Scientist: The target is a GCN5-related N-acetyltransferase from Bacillaceae.

Its sequence is: MHIRHVEKPGTLDEINGITNLMMERIHTLSTDTSEITMHKTVSQALTPGTRSDFFIAVNSEGTIIGAIFLNRNIGLDHGGEYIWLNELYVRKDHRKQGIARKMLMAVVHWAENEGYKAIELETGMNNEATKKLYNSLGFYDVISKRYSRALC

The starting minibinder is: MELTDEEIDFAFDLIFLRDDYVGGSINKEEAKEQLDELVSQASEEIKESLRSDKGLKQLYEDLKELLN

The two are predicted to dock like this:
Amino acid sequence: MHIRHVEKPGTLDEINGITNLMMERIHTLSTDTSEITMHKTVSQALTPGTRSDFFIAVNSEGTIIGAIFLNRNIGLDHGGEYIWLNELYVRKDHRKQGIARKMLMAVVHWAENEGYKAIELETGMNNEATKKLYNSLGFYDVISKRYSRALC
Amino acid sequence: MELTDEEIDFAFDLIFLRDDYVGGSINKEEAKEQLDELVSQASEEIKESLRSDKGLKQLYEDLKELLN
């Protein structure tokens, strides 16, 4: 198993593999995202010149078994660019192998080496145990509330 | 107080299980079974951590409460 930063525009195999992985994550009761829409969005995210990136975990057979999707943003308060970690997922049949931690640390090390000001993420569950996990990885919690409005 | 790499890895596995349940890809019964299996296969260090306030106890208890 190895972890790598996907070079844009990504190969067709990479786009297909990431799409397949993301479709495992999605449940139809909570989202309408089709495989076609996911494939298009992954391809869009890997278009040269965009501020979005993937890191992938690949097993010995060449299967994409984990991914991080991130956005590179300009933060006025940061005084520069920072990383928003948008998605982190590991395929159900490849868990118990430390892949999530390894991918996350690869992104952290890359972001440090590239000179980004921060790496940030949001979790849906705000509790002391999730805080302890991310504190152990060098993150500190930021208290805020996120509001969302769908645009039609 | 920092978690070890093994504890961090197990914490992610618990979080993925929770997300599978909340997202609806597994039901409550399946999630309970998978949690029991995950814990039963864990090292003794992790089993001790699941009972420790300095370890993973809170995450484990929160997940058990969610599945109750």
């Amino acid at each position: 198993m190895h972890i790598r930063h996907v070079e844009k525009p990504g190969t067709l195999d990479e786009i297909n593999g990431i799409t397949n992985l993301m479709m495992e994550r999605i449940h139809t009761l909570s989202t309408d995202t089709s495989e076609i829409t996911m494939h298009k969005t992954v391809s869009q995210a890997l278009t040269p010149g965009t501020r979005s990136d993937f890191f992938i975990a690949v097993n010995s057979e060449g299967t994409i078994i984990g991914a991080i999707f991130l956005n590179r943003n300009i933060g006025l308060d940061h005084g520069g660019e920072y990383i928003w970690l948008n998605e982190l997922y590991v395929r159900k049949d490849h868990r118990k192998q430390g892949i999530a931690r390894k991918m996350l640390m690869a992104v952290v090390h890359w972001a440090e080496n590239e000179g980004y000001k921060a790496i940030e993420l949001e979790t849906g569950m705000n509790n002391e145990a999730t805080k302890k996990l991310y504190n152990s990885l060098g993150f500190y919690d930021v208290i805020s509330k996120r509001y969302s409005r769908a645009l039609c | 107080m920092e978690l070890t790499d093994e504890e961090i890895d197990f914490a992610f596995d618990l979080i993925f299980l929770r997300d599978d349940y909340v997202g609806g890809s597994i039901n409550k019964e399946e999630a309970k079974e998978q949690l029991d299996e995950l814990v039963s296969q864990a090292s003794e260090e992790i089993k001790e951590s699941l009972r420790s306030d300095k370890g993973l106890k809170q995450l484990y208890e929160d997940l058990k409460e969610l599945l109750n």

Colleague: Every structure and binding effect we discuss is computed rather than measured.

Scientist: What happens when the binder gets F12S and G23L?

Colleague: Predicted affinity falls sharply. F12, on the binder's first helix, lies against the target's A100, R101, L133, Y134 and L137, and serine only grazes two of them. Position 23 makes little contact either way. Emptying that largely hydrophobic patch is the likelier cause, and the starting design remains our reference.

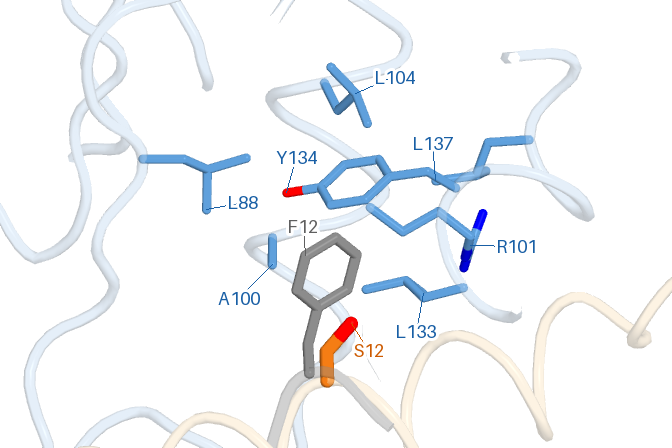
F12S near target A100, L133 and L137, with the old side chain gray, the new one orange and target residues blue. Only one of the repeated predictions is pictured each time, with dashes for its possible hydrogen bonds; a bond that most other predictions lack is treated as absent in the text.

Scientist: And L3V with F16W?

Colleague: That mutant is a much poorer predicted binder. In the reference, the binder's L3 touches target K132 and S136, while its F16 rests on L88, V90, R95 and A100. Tryptophan may be too bulky there, but the mutant can't be placed reliably, so its contacts offer no explanation.

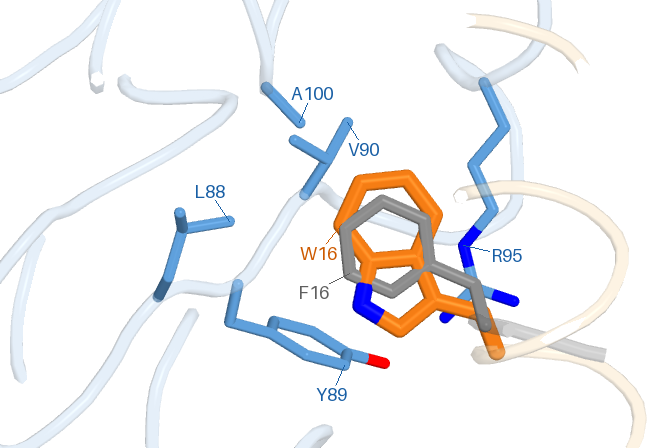
F16W beside target L88, V90, R95 and A100.

Scientist: What about L3F and F16L?

Colleague: The pair is predicted to strengthen binding, and becomes the reference. F3, in the binder's opening loop, reaches target A129 and L133 while keeping the backbone hydrogen bond to S136. L16 gives up L88 and A100 for Y89, and the binder's F12 gains L104. A larger nonpolar group at 3 and a smaller one at 16 may seat the helix better, though I can't divide the credit.

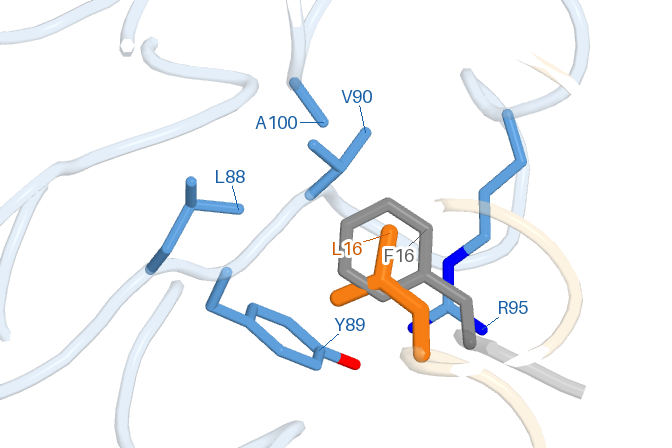
F16L among target L88, Y89, V90 and R95.

Scientist: How do E2W and L16M fare on that background?

Colleague: Predicted affinity is far lower. Binder position 2 touches target S136 either way, but methionine at 16 loses Y89. The binder's F12 also leaves L104, and its R18 leaves G124. Branched leucine may hold this stretch more firmly than flexible methionine, although W2 could contribute.

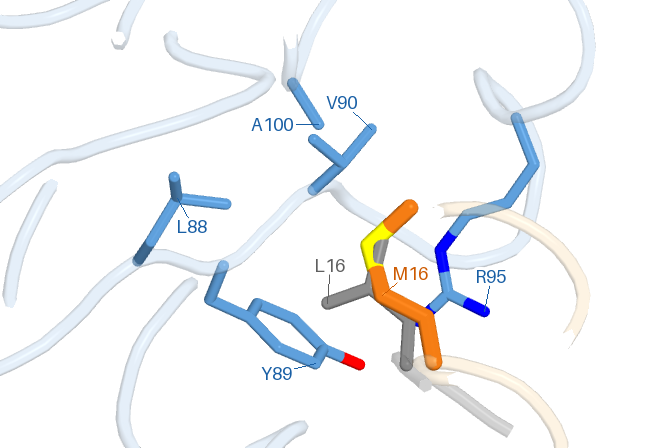
L16M with target Y89, V90 and R95.

Scientist: Suppose the edits are M1S and L59M.

Colleague: This is a better predicted binder, so both carry forward into the reference. On the binder's fourth helix, L59 touches only target M125, whereas the longer methionine also reaches A129 and T130. S1 gives up a backbone hydrogen bond to K132, and the binder's D20 gains a salt bridge to K92. The wider packing plausibly helps, but neither edit appears alone.

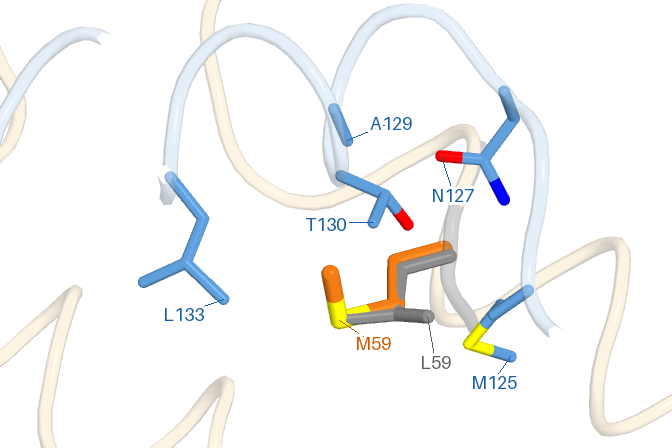
L59M near target M125, A129 and T130.

Scientist: What does L16F do together with G24S?

Colleague: They are predicted to weaken binding. The ring at binder position 16 adds target L88 and A100, but the binder's F12 loses R101 and L104, and its F3 loses A129. Position 24 hardly meets the target. I infer that extra bulk at 16 may unseat other anchors.

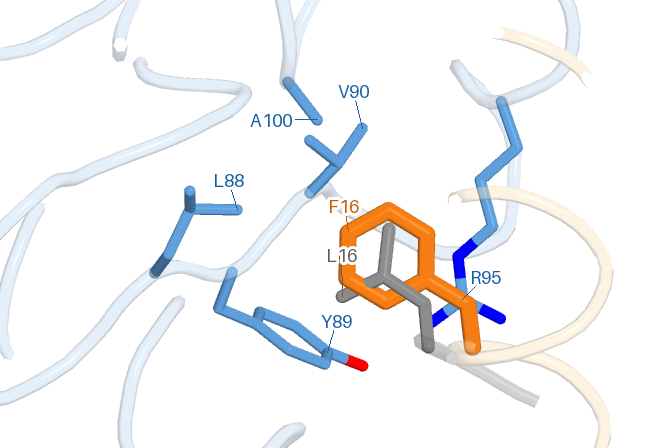
L16F alongside target L88, Y89, V90 and A100.

Scientist: And G23N plus Q58G?

Colleague: Predicted affinity is about the same, and the reference stays. Binder position 23 only skims the target, while glycine at 58 gives up glutamine's packing on target N127. The salt bridge from binder D20 to K92 disappears too, suggesting that neither contact is essential.

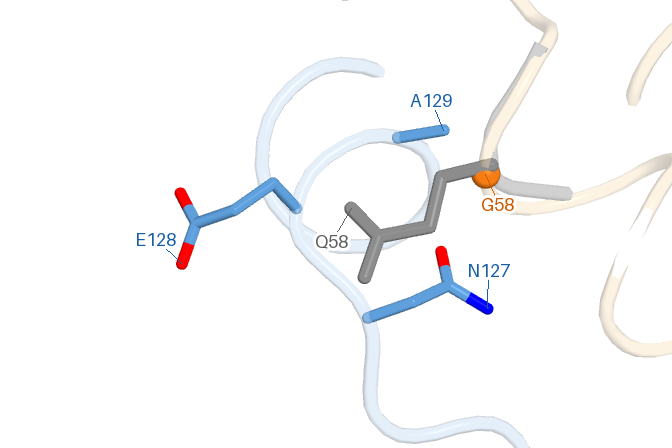
Q58G opposite target N127 and A129.

Scientist: How about D13E and M59F?

Colleague: Predicted affinity falls. The binder's E13 keeps aspartate's hydrogen bond to the target's K96 backbone and adds R95. Its F59 keeps methionine's partners and adds L133. Apart from D20 losing its bridge to K92, which the previous mutant tolerates, the contacts don't explain the decline.

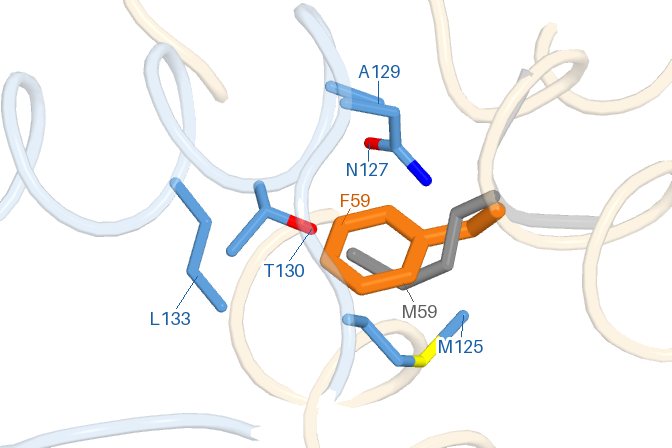
M59F against target M125, A129, T130 and L133.

Scientist: What comes of D9K with R18K?

Colleague: They are predicted to impair binding severely. The binder's D9 forms a salt bridge with target R101. Lysine breaks it, and binder D5 loses its packing on R101 too. K18 keeps M125 but loses G124. Placing a positive charge near that arginine is probably the greater problem.

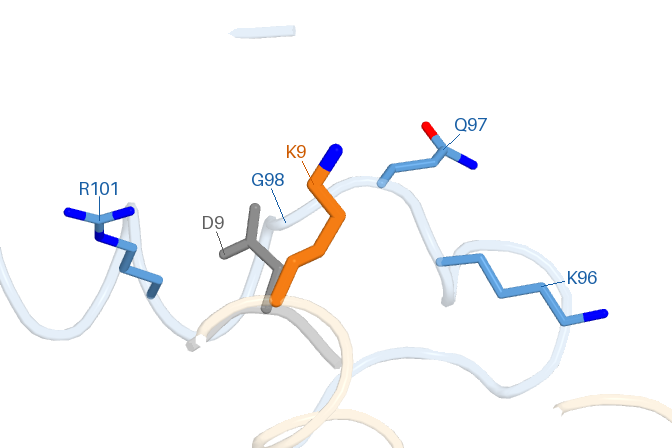
D9K near target Q97, G98 and R101.

Scientist: And if G23N comes with D62E?

Colleague: Predicted binding is essentially unchanged, so neither is kept. The binder's N23 again just brushes the surface. Its E62 preserves aspartate's hydrogen bond to target N127 and adds M125, so either acid seems to fit.

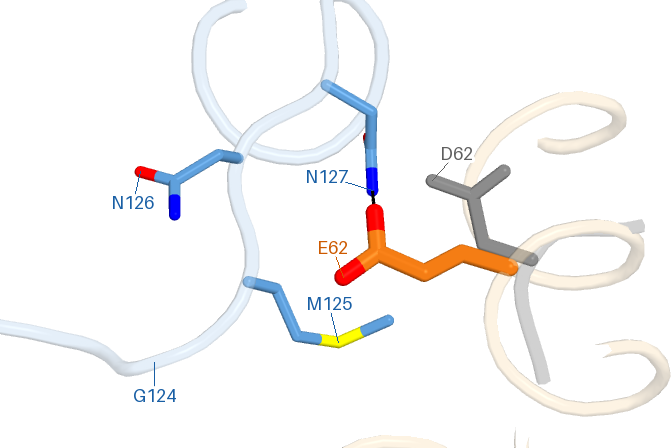
D62E beside target M125 and N127.

Scientist: What about Q58R and L63I, both on the fourth helix?

Colleague: Predicted affinity holds level, and the reference stands. Arginine lies against target N127 as glutamine does. Isoleucine reaches target M125, where leucine has no lasting contact, but brings no evident benefit.

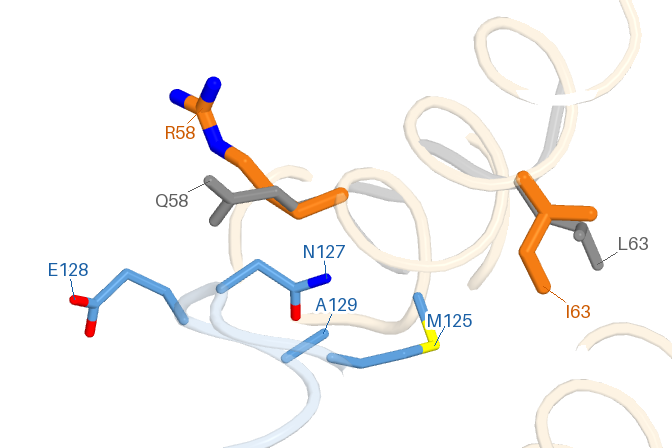
Q58R and L63I near target M125 and N127.

Scientist: And Q58R paired with D20S?

Colleague: That is a far poorer predicted binder. The binder's D20 bridges to target K92 and R95, and neutral serine loses both. Binder S25 also loses its hydrogen bond to K92, and D13 its packing on K96. Since R58 is tolerated in the previous mutant and still touches N127, D20S is the likely cause.

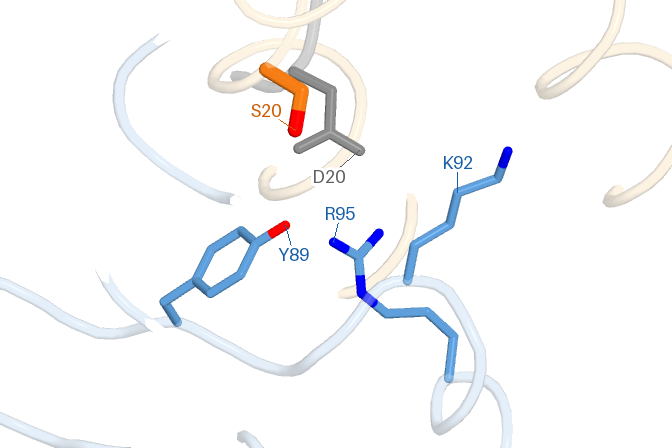
D20S with target Y89, K92 and R95.

Scientist: How does the binder take F3E and I8F?

Colleague: Predicted affinity drops steeply. Glutamate at 3 loses the ring's packing on target A129, K132 and L133, along with the hydrogen bond to S136. F8 keeps isoleucine's contacts with R101, L133 and L137 and adds S136. A charge probably suits the F3 site badly, though crowding by F8 is also possible.

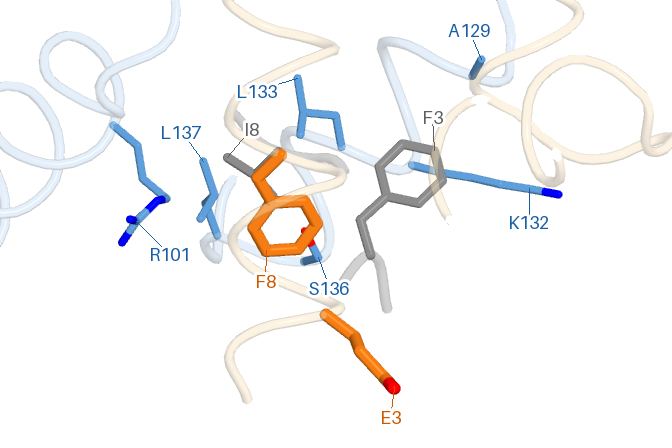
I8F and F3E around target R101, K132, L133 and S136.

Scientist: What do D9E and D62N do?

Colleague: They are predicted to weaken binding greatly. The binder's E9 retains the salt bridge to target R101, while its N62 still touches N127 but loses the hydrogen bond. That hardly accounts for so large an effect. The acid's length at 9 or the charge at 62 may matter.

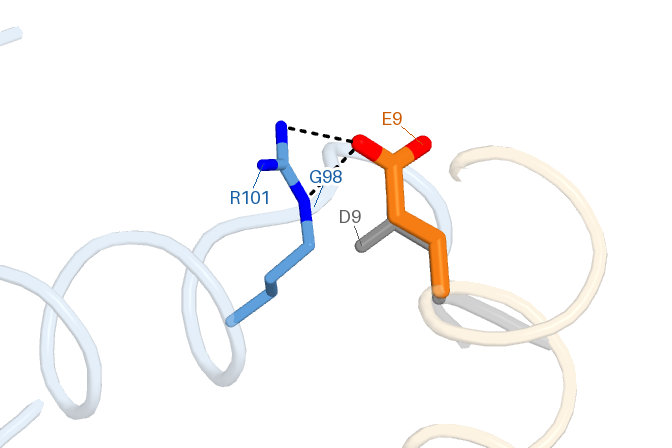
D9E next to target G98 and R101.

Scientist: And F3L with S25F?

Colleague: Predicted affinity is lower. Leucine at binder position 3 keeps target K132 and L133 but misses A129. Phenylalanine in the binder's loop trades serine's hydrogen bond to K92 for contacts with the target's R25, I26 and H27. Binder D20 leaves K92 as well, so either site could be responsible.

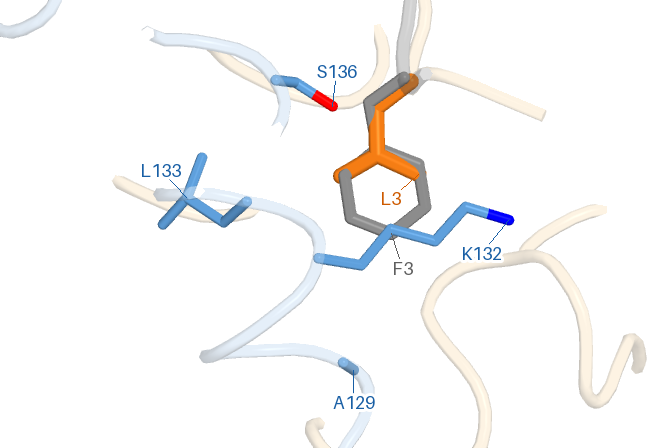
F3L near target A129, K132 and L133.

Scientist: What about S25P and L63A?

Colleague: This mutant is a poorer predicted binder. Proline has no hydroxyl to bond with target K92, and it restricts the binder's loop. Position 63 has no persistent target contact before or after. Losing serine may be the cost, although alanine could loosen the binder's own core.

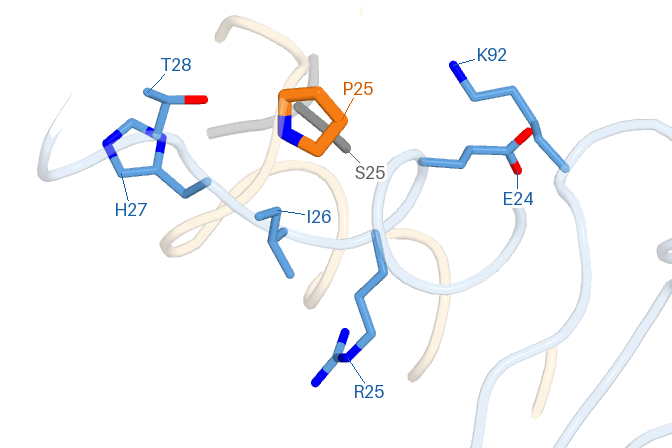
S25P near target E24, R25 and K92.

Scientist: And D20A with Q58M?

Colleague: Predicted affinity falls a long way. Alanine loses the salt bridges to target K92 and R95, and the binder's S25 and D13 give up the same contacts as with D20S. M58 keeps target N127 and adds E128. Two neutral replacements now suggest that position 20 needs its acid. Its link to R95 may matter most, since losing only the K92 bridge is tolerated elsewhere.

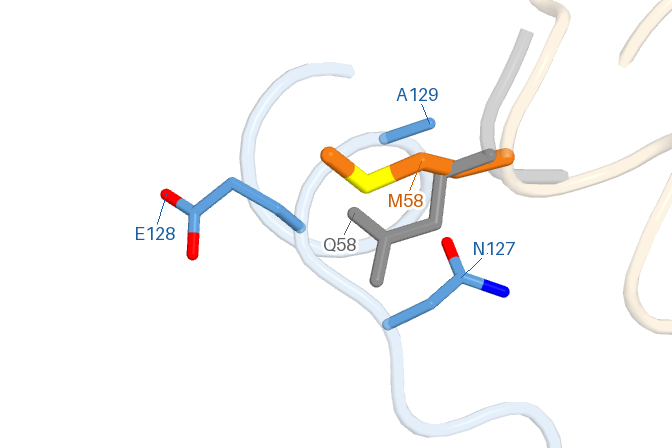
Q58M beside target N127 and E128.

Scientist: Which design is best overall?

Colleague: The reference carrying M1S, L3F, F16L and L59M. Its predicted affinity is far higher than the starting design's, and its interface is modelled with confidence.

Its sequence is: SEFTDEEIDFAFDLILLRDDYVGGSINKEEAKEQLDELVSQASEEIKESLRSDKGLKQMYEDLKELLN

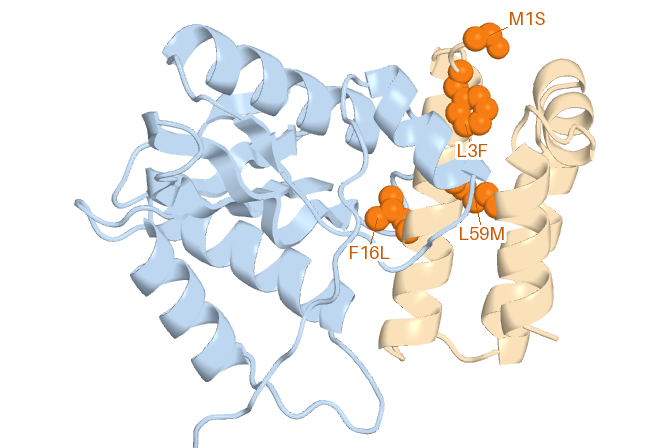
The final complex, with the target pale blue, the binder pale orange and side chains that differ from the start as orange spheres.

Scientist: So what does this target want from a binder?

Colleague: The predictions favor nonpolar anchors flanked by acids, with the caution that every edit comes in a pair. Binder F3, I8 and F12 gather around target L133, with F12 also reaching L104, Y134 and L137. Leucine suits position 16 against Y89 and V90, and methionine suits 59 against M125, A129 and T130.

For polar contacts, they favor binder D9 facing target R101, D20 facing R95 and K92, D13 at the K96 backbone, S25 at K92, and either acid at 62 by N127. Positions 23 and 58 look tolerant. They argue against small polar or charged residues at the aromatic anchors, larger rings at 16, a positive charge at 9 and a neutral residue at 20. Extra contacts alone don't ensure higher predicted affinity.